# Substitutions in a minibinder against ribosomal-protein-alanine N-acetyltransferase

The target is ribosomal-protein-alanine N-acetyltransferase from Flavobacteriales.

Target sequence: MTEIRLEKYQSTDFEEYFSLVSDDEIMKYITGKGLNKDEAGKKFLSILRQSSVDAQLGYFKVFETSTNILLGDCKIVYNTHLERSLEIGYLLKKEFWQKGIGTLICAELIKGAREKFSDFKIIAIIDPENIPSRKLLEKFGFESYWKGIENDIPTEKLKMK

Starting binder: MDIYRLAKLSAEAFKAFIEELRRIFRGFGFTEEEEEDRIDRLMRLVIAIEEEENGKIYRKYRF

All structures and binding outcomes here are computed predictions, not measurements.

## Leucine in place of Ile57, histidine in place of Arg62

For this variant, binding to the target probably persists unchanged. In the binder's tail, Leu57 keeps the target's Leu35 and Glu39 but loses Lys42. His62 trades arginine's hydrogen bonds to target Pro154 and Thr155 for packing against Ile30 and Leu91, which may compensate. The starting binder remains the baseline, the best design so far.

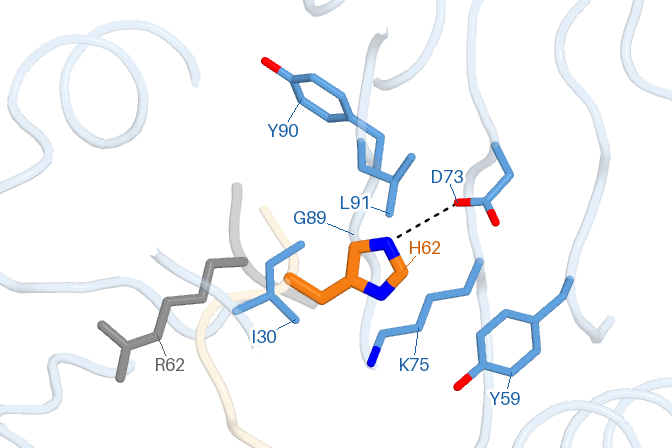
Histidine (orange) in place of Arg62 (gray), with target residues in blue, including Ile30 and Leu91. The close-ups each come from a single predicted structure, whose polar contacts are dashed; the text follows the consensus of the predictions, so the two can differ.

## Arginine in place of Ala48

In silico, this variant's affinity improves over the baseline. Alanine, on the binder's third helix, only grazes the target's Thr80. The longer arginine hydrogen-bonds to that residue's backbone, a plausible source of the gain. Arg48 is carried forward.

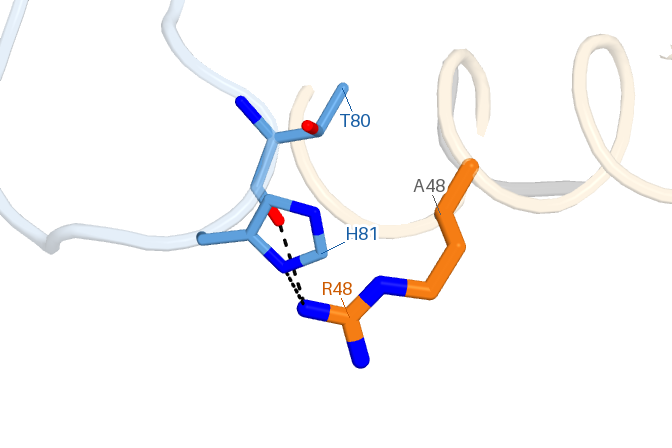
Arginine in place of Ala48, with target Thr80 and His81.

## Glutamine in place of Ile47

Gln47, when placed in the baseline, unfavorably shifts predicted binding. Isoleucine on the third helix rests against target Gln50, Tyr78 and Thr80. Glutamine keeps Gln50 and hydrogen-bonds to the Tyr78 backbone, which apparently cannot repay the lost nonpolar packing. Ile47 stays.

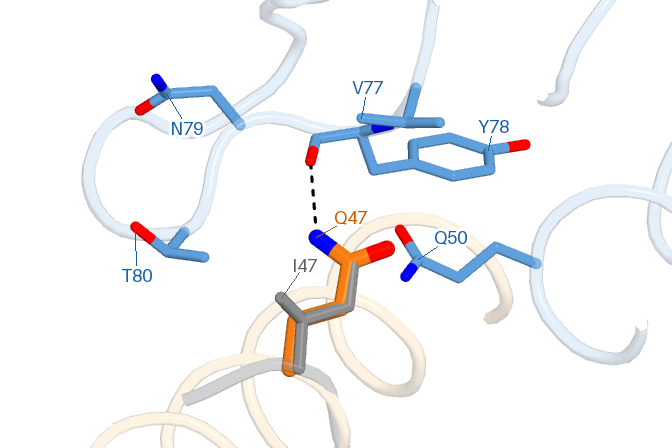
Glutamine in place of Ile47, with target Gln50, Tyr78 and Thr80.

## Tyrosine in place of Arg44

Our model suggests that Tyr44 severely hinders recognition of the target. Arginine on the third helix lies along the target loop bearing Thr80, His81 and Glu83. Tyrosine cannot be placed reliably, so its contacts offer no explanation. The baseline stands.

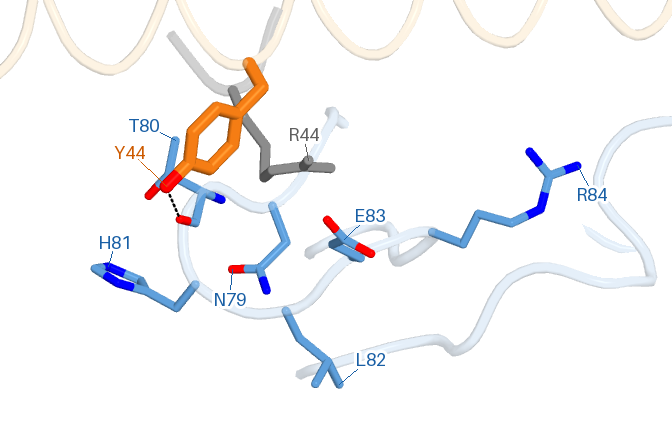
Tyrosine in place of Arg44, with the target loop from Asn79 to Arg84.

## Glutamate in place of Arg44, isoleucine in place of Glu51

This variant, set against the baseline, is predicted to be a much weaker binder. Glu44 keeps target Thr80 but loses His81 and Glu83, perhaps repelled by the latter's negative charge. Binder Glu51 only brushes Thr80, and isoleucine finds no consistent partner. Neither substitution is kept.

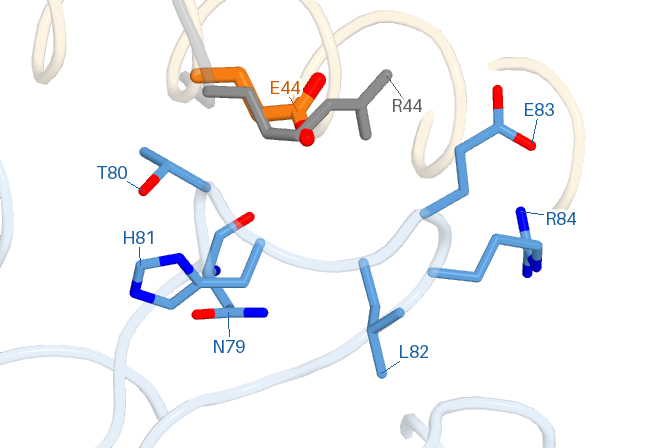
Glutamate in place of Arg44, with target Thr80, His81 and Glu83.

## Methionine in place of Glu36, phenylalanine in place of Tyr58

Predicted affinity for this variant goes up sharply. On the third helix, Glu36 hydrogen-bonds to target Tyr78 and touches Phe117. Methionine instead nestles against Lys116, Phe117 and Phe120, a patch that probably prefers a nonpolar partner. In the tail, Phe58 loses tyrosine's hydrogen bond to the target's Lys42 backbone but lies against Lys42, Lys43 and Ser46. Binder Arg22 also gains a salt bridge to target Asp54. Both substitutions enter the baseline, their separate shares unknown.

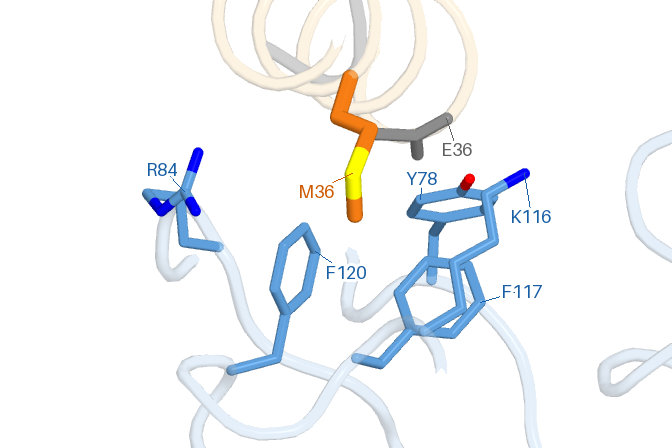
Methionine in place of Glu36, with target Tyr78, Lys116, Phe117 and Phe120.

## Valine in place of Ile18, glutamine in place of Asn54

For this variant, binding to the target probably deteriorates. Valine on the second helix meets target Val53 just as isoleucine does, while Gln54 on the third, like asparagine, only skims the target near Lys42. The contacts do not explain the decline, and the pair is dropped.

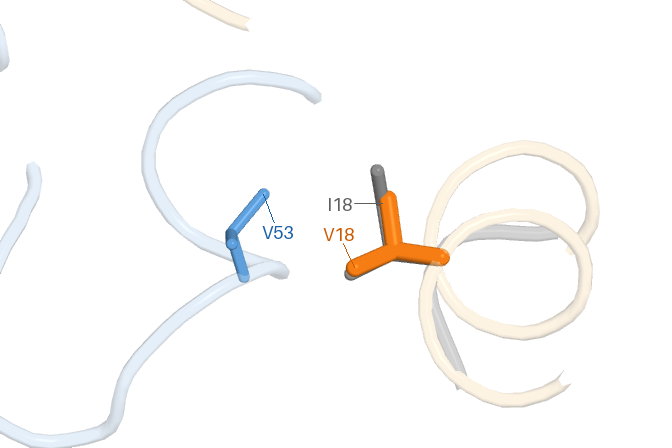
Valine in place of Ile18, with target Val53.

## Tryptophan in place of Lys15, glutamate in place of Arg44

In silico, this variant's affinity declines steeply relative to the baseline. Lys15 on the second helix hardly reaches target Ser52, whereas Arg44 lines the target's Thr80 loop. Neither replacement has a dependable modelled position, though the earlier designs cast suspicion on losing Arg44. Both are discarded.

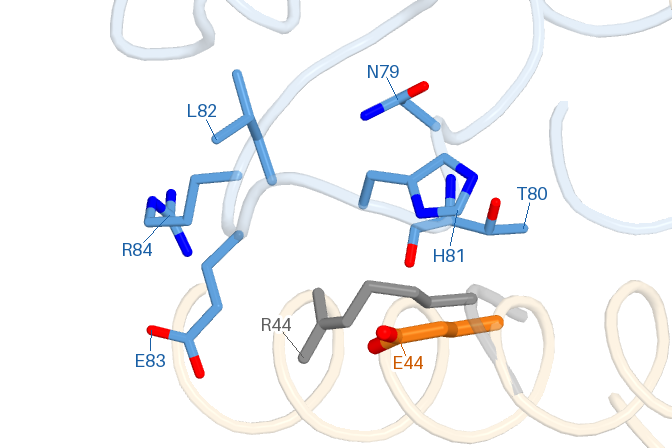
Glutamate in place of Arg44, with target residues Asn79 to Arg84.

## Asparagine in place of Tyr61, leucine in place of Phe63

This pair, when placed in the baseline, shifts predicted binding very unfavorably. In the tail, Tyr61 spreads across target strands and hydrogen-bonds to Asp73; asparagine retains only Lys75. Leu63 keeps target Gly89, Tyr90 and Leu137 but loses phenylalanine's reach to Ile88, Ile105, Cys106 and Leu136. The smaller side chains probably underfill these sites, and both rings stay.

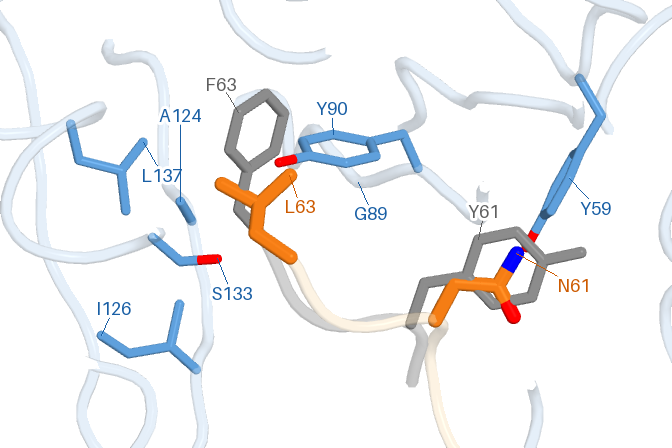
Asparagine in place of Tyr61 and leucine in place of Phe63, with target Gly89, Tyr90, Ser133 and Leu137.

## Serine in place of Ala7, proline in place of Ala11

Our model suggests that this pair enhances recognition of the target. On the first helix, Ser7 gives up alanine's contact with target Phe44, and the backbones of binder Ser7 and Leu9 now hydrogen-bond to target Arg49, replacing a bond from binder Ser10. Pro11 extends alanine's contact with target Leu48 to Leu45 and Arg49. Proline often suits the start of a helix and may steady the second one here. Both are carried forward.

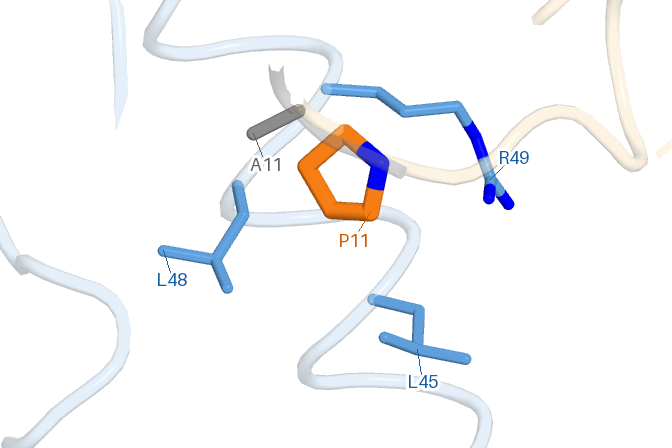
Proline in place of Ala11, with target Leu45, Leu48 and Arg49.

## Phenylalanine in place of Arg44, leucine in place of Phe58

Set against the baseline, this variant is expected to be a far weaker binder. Phe44 holds target Thr80 but loses Asn79 and Glu83. Leu58 gains a backbone hydrogen bond to target Lys43 but loses Lys42 and Ser46. Either loss of packing could matter, and neither substitution is kept.

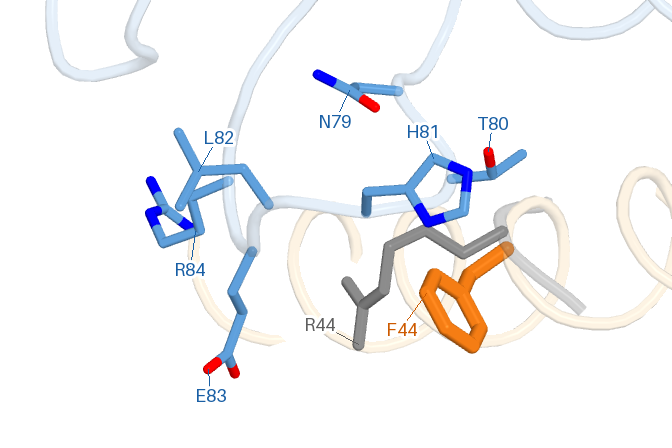
Phenylalanine in place of Arg44, with target Asn79, Thr80 and Glu83.

## Leucine in place of Glu50, glutamate in place of Arg62

Predicted affinity for this variant goes down sharply. Leucine on the third helix cannot reproduce Glu50's salt bridge to target Arg49 or its hydrogen bond to Ser46. Glu62 touches only target Ile30, forfeiting hydrogen bonds to Tyr90, Pro154 and Thr155. Both losses may contribute, and the baseline stands.

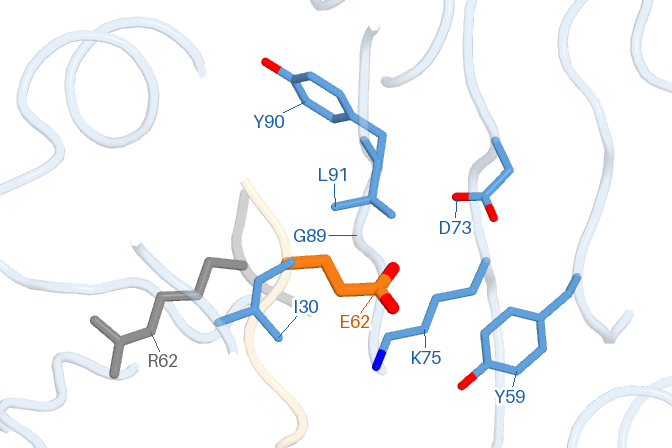
Glutamate in place of Arg62, with target Ile30 and Tyr90.

## Tryptophan in place of Glu33, leucine in place of Arg48

For this variant, binding to the target probably stays as it is. On the third helix, Trp33 replaces a like-charge encounter with target Asp119 with a hydrogen bond, and leans on Arg84. Leu48 rests against target Thr80, which arginine only grazes in this baseline. The tidier contacts bring no clear gain, so the pair is not adopted.

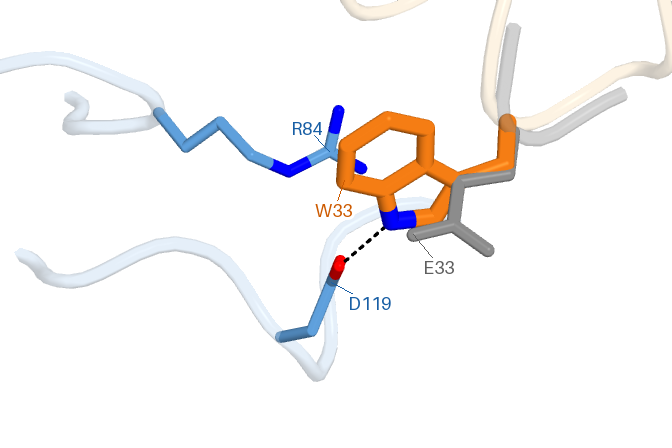
Tryptophan in place of Glu33, with target Arg84 and Asp119.

## Phenylalanine in place of Arg44, glutamine in place of Arg62

In silico, this variant's affinity falls far below the baseline's. Phe44 again keeps only target Thr80, while Gln62 retains target Ile125 but none of arginine's hydrogen bonds. Losing Arg44 may be enough, though this design cannot separate the two effects. Both arginines stay.

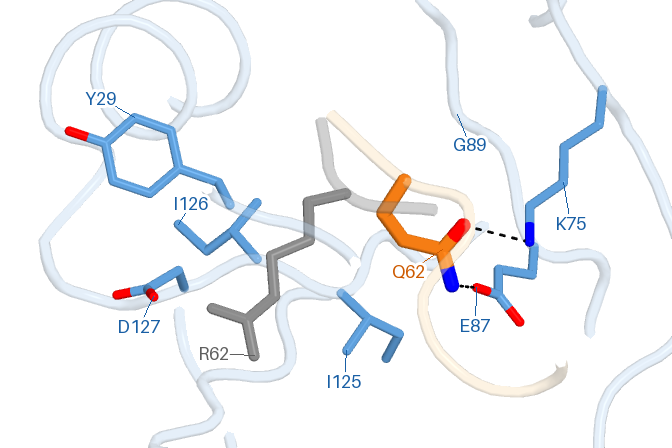
Glutamine in place of Arg62, with target Ile125 and Ile126.

## Lysine in place of Glu50, tyrosine in place of Phe58

This pair, when placed in the baseline, unfavorably shifts computed binding. Lys50 puts a positive charge beside target Arg49, probably turning attraction into repulsion. Tyr58 restores its hydrogen bond to the target's Lys42 backbone without rescuing the design. Neither is kept.

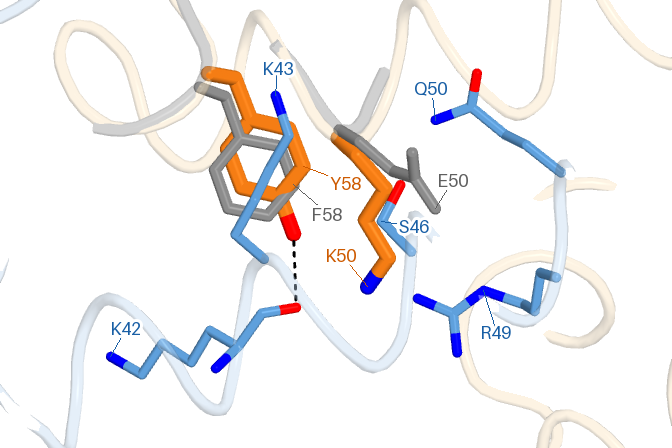
Lysine in place of Glu50 and tyrosine in place of Phe58, with target Lys42, Ser46 and Arg49.

## Isoleucine in place of Pro11, leucine in place of Lys60

Our model suggests that this pair greatly hinders recognition of the target. Ile11 keeps target Leu48 and Arg49 but loses Leu45. In the tail, Leu60 merely brushes target Ile30, giving up lysine's salt bridge to Glu87 and hydrogen bond to Thr80, plausibly the larger cost. The baseline is unchanged.

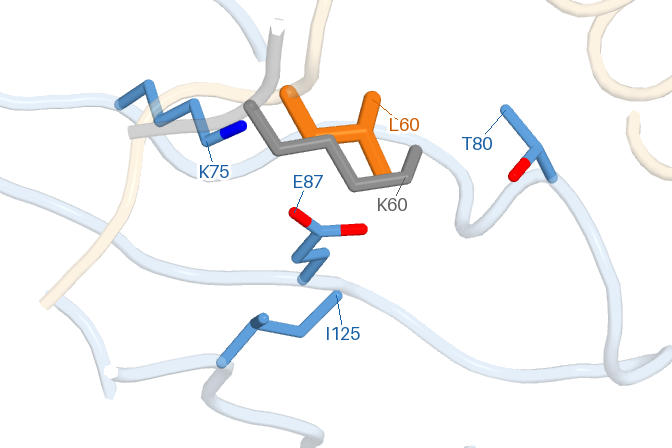
Leucine in place of Lys60, with target Thr80, Glu87 and Ile125.

## Leucine in place of Glu51

Predicted affinity for this variant stays about the same. Leucine on the third helix settles against target Thr80, which glutamate scarcely reaches. The position seems peripheral, and Glu51 remains.

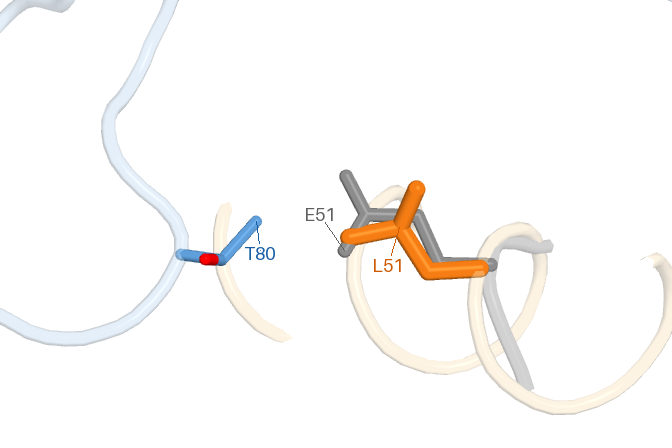
Leucine in place of Glu51, with target Thr80.

## Valine in place of Ile18, alanine in place of Arg59

This variant, set against the baseline, is modelled as an equivalent binder. Val18 preserves the contact with target Val53. In the tail, Ala59 keeps target Ile30 and loses Asn151, suggesting that arginine's length is dispensable here. Neither is adopted.

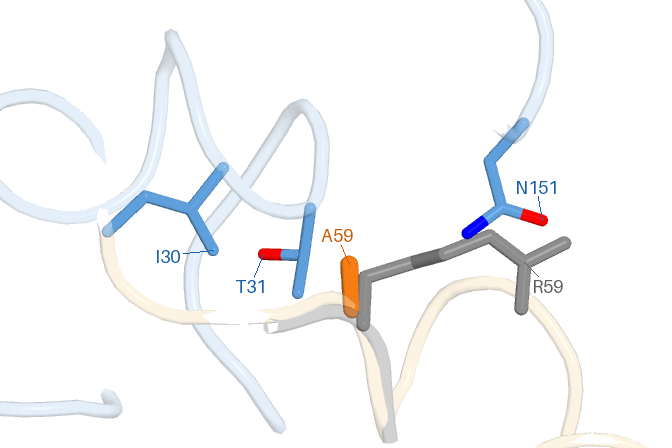
Alanine in place of Arg59, with target Ile30, Thr31 and Asn151.

## The resulting design

The best design carries serine in place of Ala7, proline in place of Ala11, methionine in place of Glu36, arginine in place of Ala48 and phenylalanine in place of Tyr58. Its predicted binding is far better than the starting binder's, with a confidently modelled interface.

Final binder: MDIYRLSKLSPEAFKAFIEELRRIFRGFGFTEEEEMDRIDRLMRLVIRIEEEENGKIFRKYRF

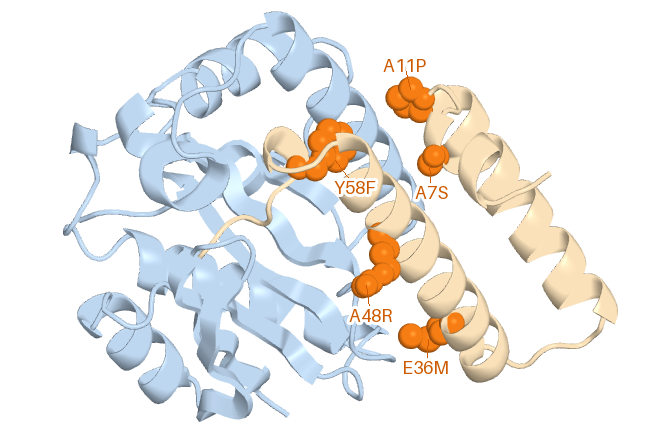
The final complex, with the target pale blue, the binder pale orange and the substituted side chains as orange spheres.

## What this target wants from a binder

In the binder's tail, the predictions favor aromatic rings at 58, 61 and 63, and a positive Lys60 facing target Glu87. Binder Arg62 makes extensive contacts, although a design with histidine there holds level.

On the third helix, they favor nonpolar Met36 against target Phe117 and Phe120, Arg44 along the target's Thr80 loop, nonpolar Ile47 against target Tyr78, and acidic Glu50 opposite target Arg49. Binder Arg48 improves on alanine but appears replaceable. Nearer the amino terminus, Ser7 and Pro11 are favored together beside target Arg49.

The predictions argue against replacing binder Arg44, making position 47 polar, shrinking the tail's rings, or giving up the charges at 50 and 60. Of these, only 44 and 47 are tested alone; the other warnings rest on paired substitutions. Binder positions 33, 51 and 59 appear more forgiving.